The site on this DUF721 domain-containing protein from Burkholderiales poses a problem of fitting a largely nonpolar surface, where helices and strands display aliphatic side chains and only scattered polar groups offer hydrogen bonds. All structures and binding outcomes described here were predicted in silico, not measured.

Target sequence: MIPLEQAVRASTVLSAITQRVAQSQQLLQLTLPLLPPTLRDQVAAGPLDDGVWCVLVNNPAASSKLRQLAPTLLQALQSSGQPVASLRIKVRQHAAG

Starting binder, an 86-residue minibinder: SAAKAAFAREVRRDLRRVLRALKRRYGDDPDKMDEVRYLLRKMLAREARAGFLSADGVTISEAEIVRIFEEEWERVVDGDDDDDDD

Predicted starting complex, target first:
């Protein structure tokens, strides 16, 4: 048992955030086999809110590739029973020095 | 905004509870405390960057949560916080 996870689980707000992260990571894991290997390192899971799953990408080229795959990803997620109606793709900003 | 300030206060309160629990469990082990600090800070920063630290239309940014974490760590772990009755 990891003590950090145990302490977070005892909190109300932090526990709810952790559950949202876990749900979103499951969505990402279900889609990873459908992504080209080079894209897999360029995407990260964002929140699922009101049926809209936010996926973060490192750059506009990754965003364009992911957008082309979105119908396939949605079909796979929906076939798995996931409550996702659409994808929102956001380009995340890497830390600047 | 008043809603963002209220949300941030709730996050601070929960974080203090977590930090007190960790200090009670590992406070005598500086290497474990360093590990926990790194892992918890990294987790909070990552989740804020991804947009997960949000409720009711307000969001805590990565910069905000890192500042909050370091302030609460200094207060609870490094400071003379004597709150025994949680």
């Amino acid at each position: 048992m990891i003590p950090l996870e145990q302490a977070v689980r005892a909190s109300t707000v932090l526990s709810a955030i952790t559950q949202r992260v876990a749900q979103s990571q499951q969505l990402l894991q279900l889609t990873l086999p459908l992504l080209p290997p080079t894209l897999r390192d360029q995407v990260a899971a964002g929140p699922l809110d009101d049926g809209v799953w936010c996926v973060l990408v490192n750059n506009p080229a990754a965003s364009s590739k992911l957008r082309q795959l979105a119908p396939t990803l949605l079909q796979a997620l929906q076939s798995s029973g996931q409550p996702v109606a659409s994808l929102r793709i956001k380009v995340r900003q890497h830390a600047a020095g | 905004s008043a809603a963002k300030a209220a949300f941030a206060r709730e996050v601070r309160r929960d974080l203090r509870r977590v930090l007190r629990a960790l200090k009670r469990r590992y406070g005598d082990d500086p290497d474990k405390m360093d590990e926990v600090r790194y892992l918890l800070r990294k987790m909070l920063a990552r989740e804020a960057r991804a947009g997960f630290l949000s409720a009711d239309g307000v969001t805590i940014s990565e910069a905000e949560i890192v500042r909050i974490f370091e302030e609460e760590w200094e207060r609870v772990v490094d400071g003379d916080d004597d709150d025994d009755d949680d």

In the starting model, the binder's first helix lay along the target from Pro3 to Leu14, and the loop after its second helix reached the region around target Arg20. Each variant was compared with the parent, the best design up to that point.

Valine in place of Arg17, isoleucine in place of Arg25 and proline in place of Glu47 were together predicted to be harmful. In the parent, Arg17 grazed target Ala10 and Ser11, Arg25 rested on target Pro3, and Glu47 lay against target Val21. The variant could not be placed reliably on the target. Proline may have distorted the second helix, although its effect was not isolated.

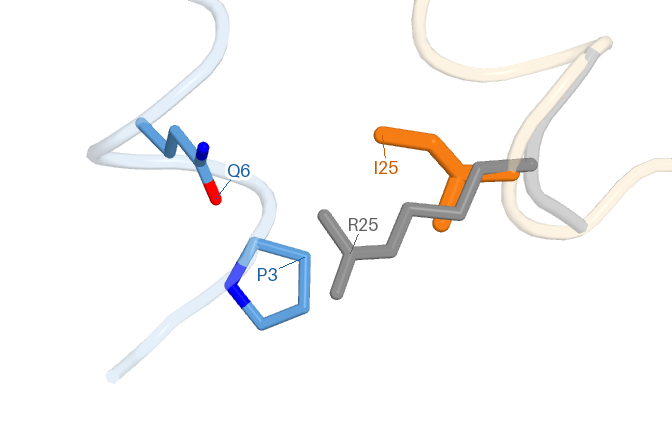
Isoleucine (orange) in place of Arg25 (gray) is overlaid on the parent's pose near target Pro3 and Gln6 (blue). Dashes in these pictures mark polar contacts in a single prediction; the text follows the consensus of the predictions, so the two can differ.

A variant with histidine in place of Asp14, tryptophan in place of Arg25 and isoleucine in place of Leu40 came out behind in the prediction. Asp14, in the first helix, had hydrogen-bonded to the backbone of target Thr12, Val13 and Leu14, while Leu40, in the second, touched target Leu4. No dependable binding mode emerged. A carboxylate can accept bonds from neighboring backbone amides at once, which a histidine ring probably could not reproduce.

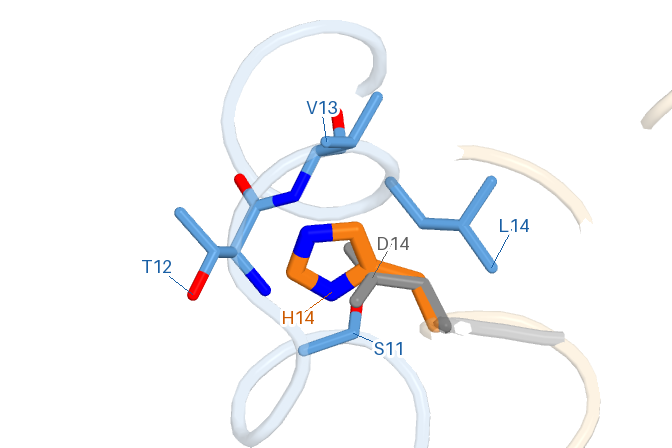
Histidine in place of Asp14 is overlaid on the parent's pose beside target Ser11, Thr12, Val13 and Leu14.

Glutamine in place of Val36 and leucine in place of Ala50, both in the second helix, were expected to enhance affinity. Val36 had no persistent partner, whereas glutamine brushed target Leu4. Leucine kept alanine's light contacts with target Ala45, Gly46, Pro47 and Leu56 and extended them to target Ala44 and Arg92. The larger side chain may have covered this mostly nonpolar patch better, though either edit could have contributed. This variant became the parent.

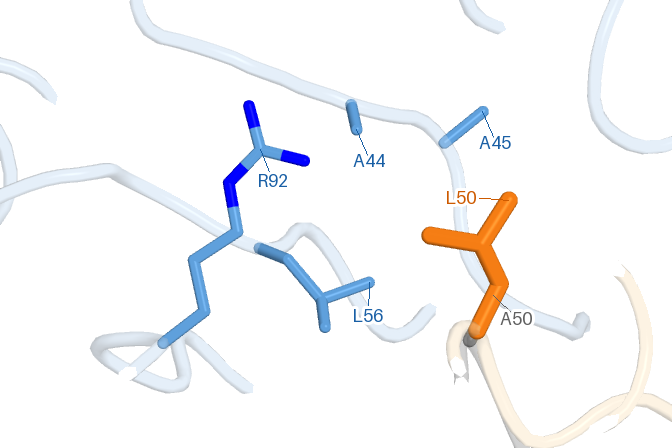
Leucine in place of Ala50 is shown with target Ala44, Ala45, Leu56 and Arg92.

Aspartate in place of Glu47, valine in place of Phe52 and glutamine in place of Leu53 gave a far poorer predicted binder. In the parent's loop, Phe52 nestled among target Arg20, Val21, Ser24, Ala45, Gly46 and Pro47, its backbone bonded to that arginine, and Leu53 covered target Ile17. The variant's placement was uncertain, plausibly because smaller or more polar side chains left these surfaces poorly covered.

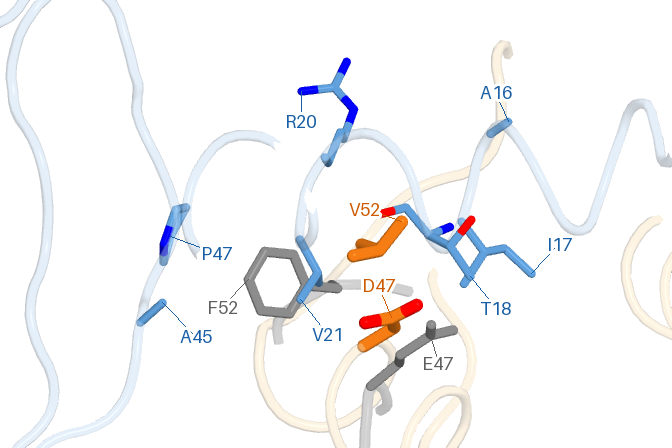
Valine in place of Phe52 and aspartate in place of Glu47 are shown near target Ile17, Arg20, Val21 and Pro47.

With glutamate in place of Asp14 and arginine in place of Leu39, affinity was expected to fall. Glutamate retained a hydrogen bond to target Ser11 but lost the bonds to the target backbone and the contact with target Leu14. Position 39 skimmed target Leu4 before and after, and binder Glu10 settled against target Val13. Since the charge at position 14 was unchanged, the extra methylene probably misplaced the carboxylate.

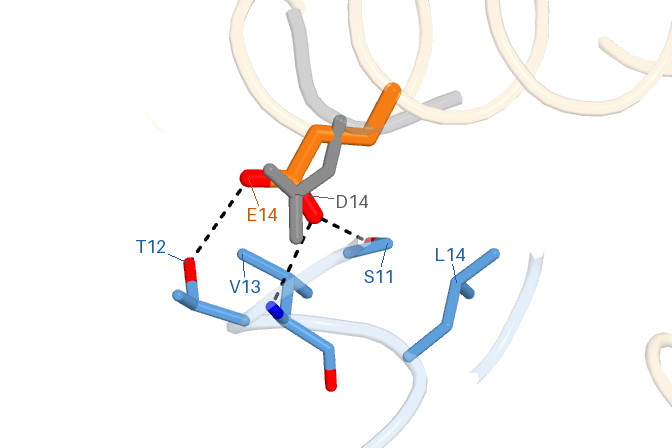
Glutamate in place of Asp14 is shown with target Ser11, Thr12, Val13 and Leu14.

Arginine in place of Asp14, glutamine in place of Met43 and tyrosine in place of Phe52 were predicted to be very harmful. Met43, in the second helix, had only grazed target Val8, but the other positions had extensive contacts. The complex could not be modelled with confidence. Arginine cannot accept hydrogen bonds from backbone amides, and tyrosine's hydroxyl may have crowded the ring's niche.

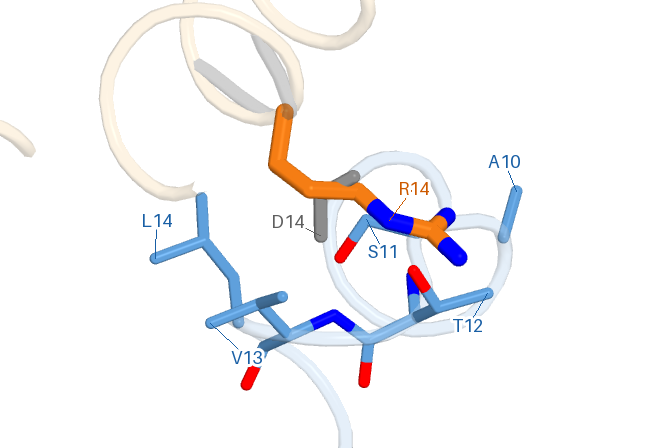
Arginine in place of Asp14 is overlaid on the parent's pose beside target Ala10 through Leu14.

The variant carrying arginine in place of Glu10 and methionine in place of Leu50 came out far behind in the prediction. Arginine, in the first helix, pressed more closely on target Val13 than glutamate had. Methionine leaned on target Ala44 but gave up leucine's wider spread of light contacts. That narrowing or the charge reversal may have mattered, but the contacts did not explain so large a drop.

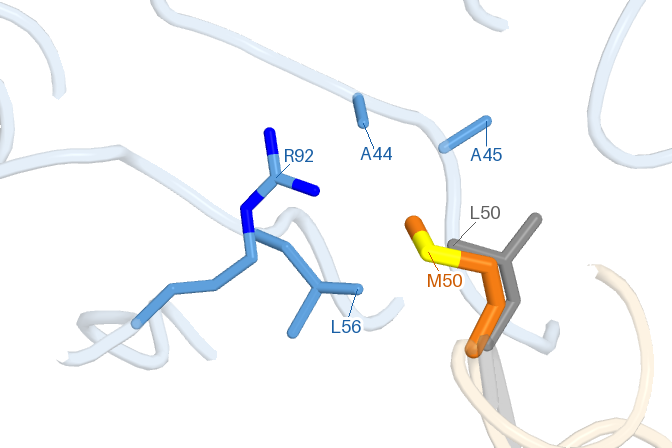
Methionine in place of Leu50 is shown with target Ala44, Ala45, Leu56 and Arg92.

Alanine in place of Leu50 and tryptophan in place of Phe52 were expected to reduce affinity sharply. No reliable arrangement was found for either side chain near target Ala45 through Pro47. Because the starting design had accommodated alanine, the bulky indole was the likelier cause.

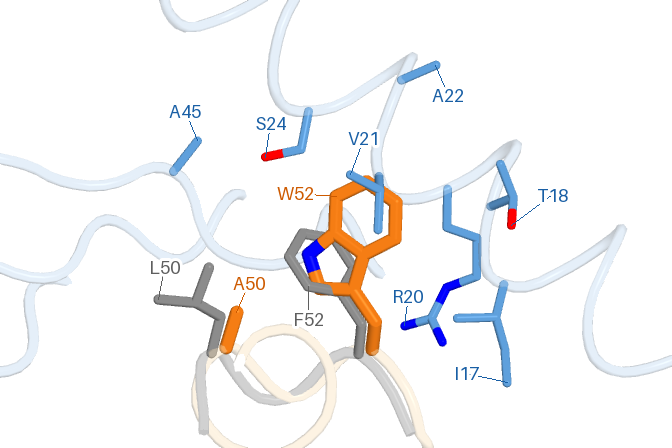
Tryptophan in place of Phe52 and alanine in place of Leu50 are overlaid on the parent's pose near target Arg20, Val21, Ser24 and Ala45.

A much poorer predicted binder resulted from serine in place of Gly51, arginine in place of Phe52 and asparagine in place of Leu53. Gly51 had lightly touched target Pro47, and the altered loop had no well-defined position on the target. Polar groups presumably suited target Ile17 and Val21 poorly, and the new arginine may have been repelled by target Arg20.

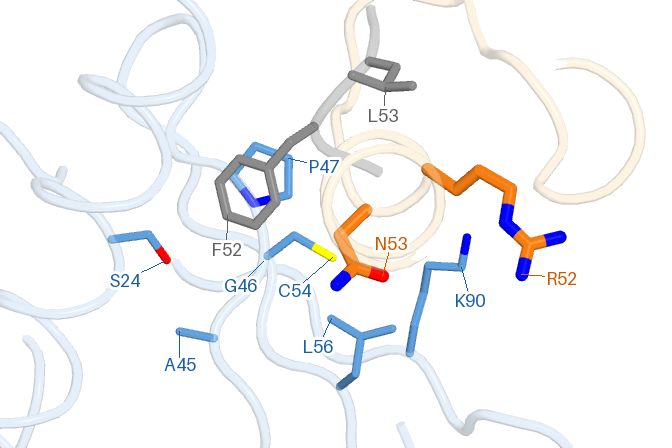
Arginine in place of Phe52 and asparagine in place of Leu53 are overlaid on the parent's pose near target Ser24, Ala45, Pro47 and Leu56.

Serine in place of Arg25 with valine in place of Phe52 was predicted to be strongly harmful. Arg25 made only glancing contact with target Pro3 in this parent, so the absence of a credible complex more likely reflected valine's inability to fill the space left by the phenyl ring.

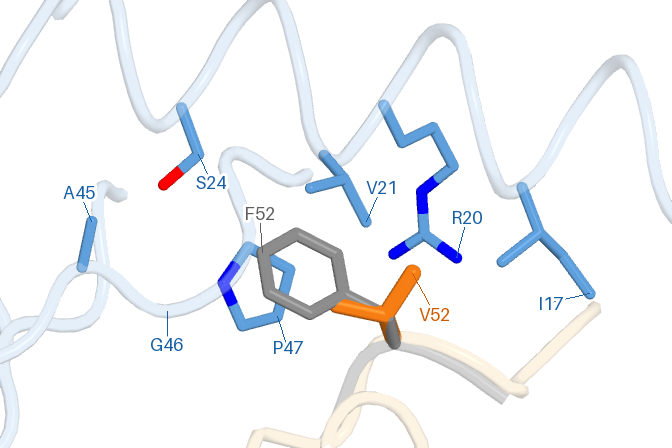
Valine in place of Phe52 is overlaid on the parent's pose among target Arg20, Val21, Ser24 and Pro47.

Isoleucine in place of Glu10 and phenylalanine in place of Tyr26 came out behind in the prediction. Isoleucine sat more firmly on target Val13, but position 26, in the first helix, lost its hold on target Pro3. The binder shifted, breaking the packing of Asp14 with target Val13 and of Leu40 with target Leu4. The local nonpolar gain apparently did not offset these losses.

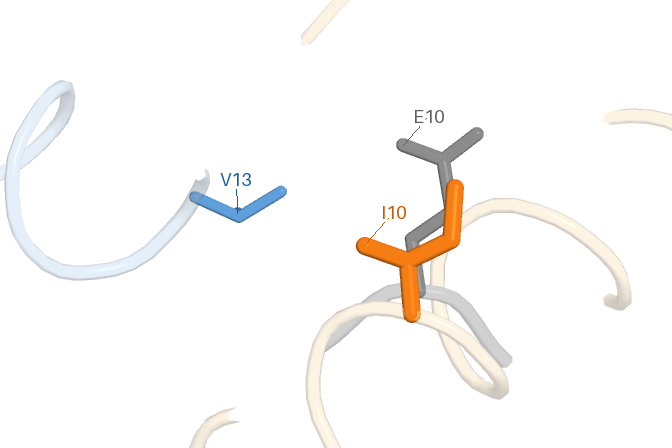
Isoleucine in place of Glu10 is shown beside target Val13.

Predicted affinity fell steeply with lysine in place of Glu10, glutamate in place of Leu50 and leucine in place of Phe52. The variant's orientation on the target was unresolved. Glutamate would bring a charge toward target Ala45 and Leu56, and leucine, though hydrophobic, lacks phenylalanine's broad, flat face; either could have contributed.

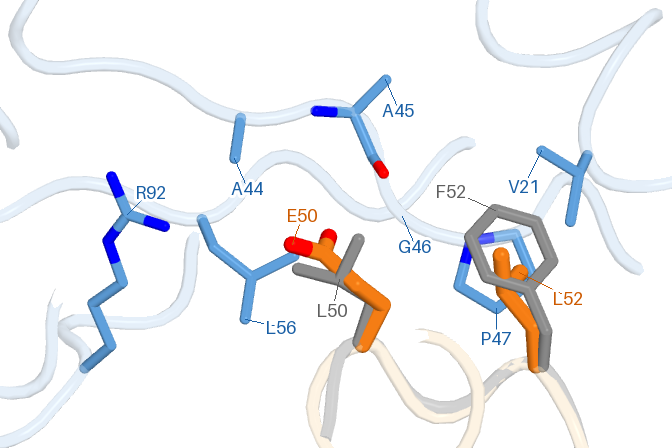
Leucine in place of Phe52 and glutamate in place of Leu50 are overlaid on the parent's pose near target Val21, Ala45, Pro47 and Leu56.

Tryptophan in place of Arg25, valine in place of Leu39 and methionine in place of Leu50 made a far poorer predicted binder. These positions had touched target Pro3, Leu4 and the patch around Leu56 only lightly, so the contacts hardly explained why no trustworthy complex was obtained. Methionine at position 50 had, however, accompanied a large decline before.

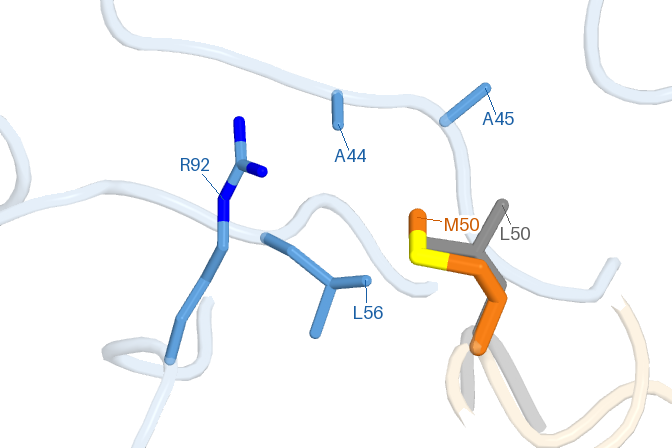
Methionine in place of Leu50 is shown near target Ala44, Ala45, Leu56 and Arg92.

Threonine in place of Phe7 and threonine in place of Asp14 were expected to reduce affinity greatly. Phe7, early in the first helix, had merely brushed target Val13. The variant lacked a dependable binding mode, perhaps because a short, neutral hydroxyl could not take over aspartate's bonds to the target backbone.

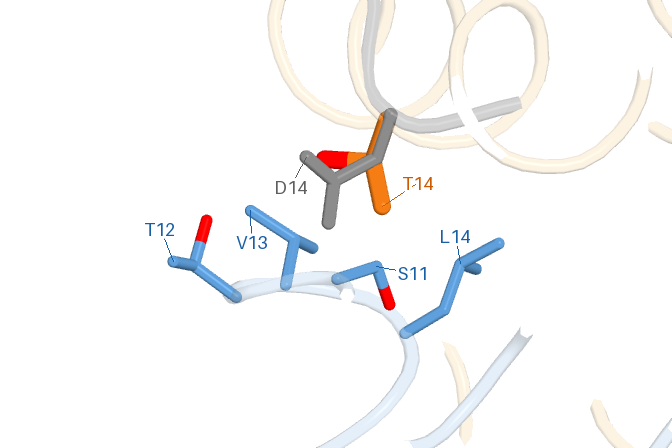
Threonine in place of Asp14 is overlaid on the parent's pose beside target Ser11, Thr12, Val13 and Leu14.

Histidine in place of Arg25 and lysine in place of Tyr38 were predicted to be helpful. Histidine packed against target Pro3, which arginine had only skimmed, and binder Glu10 closed on target Val13. Position 38, in the second helix, had no lasting target contact in either form. A compact ring may suit the proline surface, although an indirect effect of lysine was not excluded. Both edits were carried forward.

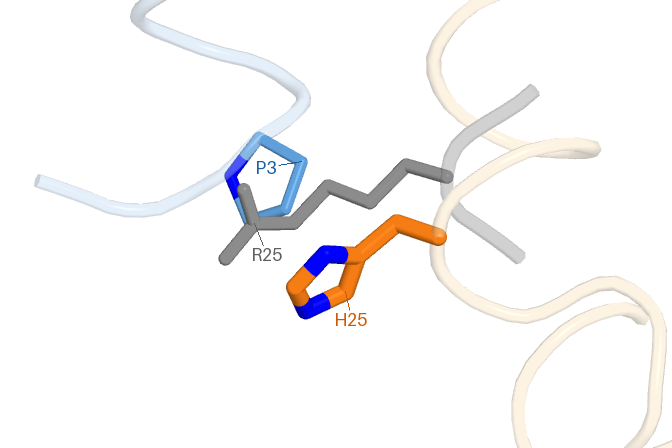
Histidine in place of Arg25 is shown beside target Pro3.

Lysine in place of Arg17, methionine in place of Leu53 and leucine in place of Gly79 came out ahead in the prediction. Lysine relinquished a faint contact with target Ala10, methionine preserved the nonpolar packing on target Ile17, and position 79, in the third helix, remained without a steady partner. The contacts did not account for the gain, though leucine favors a helix more than glycine does. This variant became the parent.

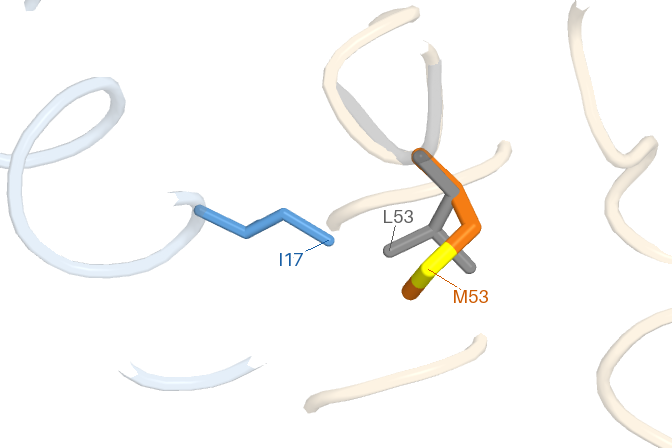
Methionine in place of Leu53 is shown beside target Ile17.

Alanine in place of Glu47 and glutamate in place of Asp78 were predicted to be harmless, leaving the design about level with the parent. Position 47 traded packing on target Val21 for a slight touch of target Ile17, and position 78, in the third helix, made no consistent contact. The Glu47 side chain therefore seemed dispensable, but the parent was retained.

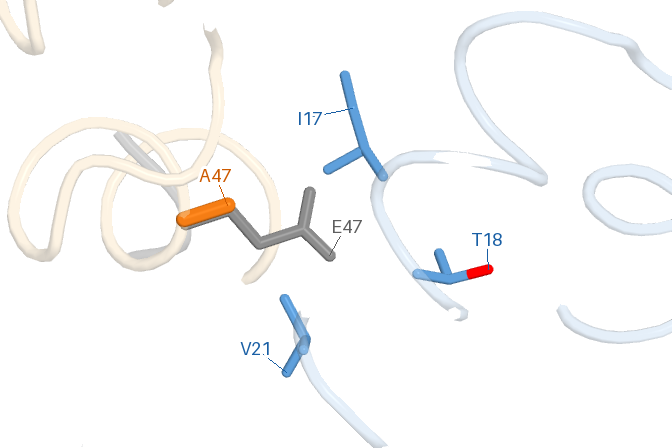
Alanine in place of Glu47 is shown with target Ile17, Thr18 and Val21.

Glutamate in place of Gln36, phenylalanine in place of Leu39 and glutamate in place of Met43 yielded a much poorer predicted binder. These second-helix positions lost their light contacts with target Leu4 and Val8. The binder also moved, separating Leu22 from target Leu4 and breaking the side-chain hydrogen bond from Ser54 to target Arg20. Added charge and bulk facing an aliphatic surface may have displaced it.

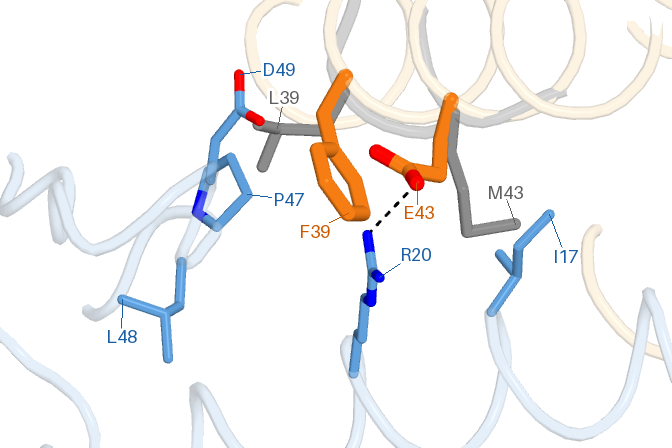
Phenylalanine in place of Leu39 and glutamate in place of Met43 are shown near target Ile17, Arg20 and Pro47, with the parent overlaid on the variant's pose.

The best design carried Lys17, His25, Gln36, Lys38, Leu50, Met53 and Leu79. It was a far better predicted binder than the starting design, with a confidently modelled interface.

Final sequence: SAAKAAFAREVRRDLRKVLRALKRHYGDDPDKMDEQRKLLRKMLAREARLGFMSADGVTISEAEIVRIFEEEWERVVDLDDDDDDD

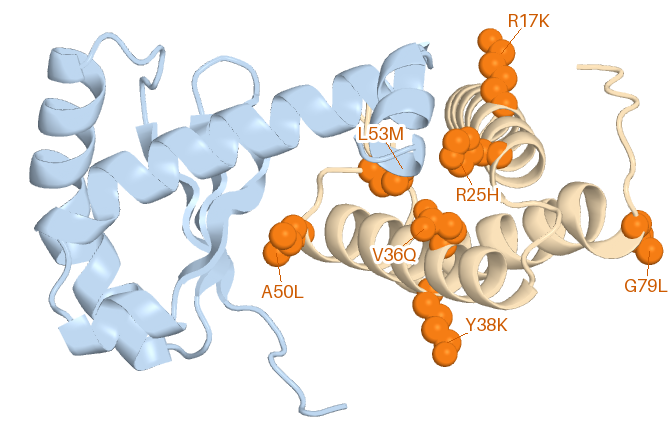
The final complex is shown with the target in pale blue, the binder in pale orange and side chains that differ from the start as orange spheres.

Overall, the predictions favored two anchors on the binder: aspartate at position 14, bonded to the target backbone from Thr12 to Leu14, and phenylalanine at position 52, between target Val21 and Pro47. Every variant that replaced either fell behind, although always with other edits present. Around these, they favored Leu50 on target Leu56, a nonpolar residue such as Met53 on target Ile17, and Ser54 hydrogen-bonded to target Arg20. Binder Val18, Leu22 and Leu40 supplied aliphatic cover for target Leu4, Ala7 and Val8, while the rings of His25 and Tyr26 met target Pro3. The predictions argued against changing the length or charge of Asp14, resizing Phe52, making positions 52 and 53 polar, placing methionine at position 50, or turning new charges toward the target's aliphatic surface.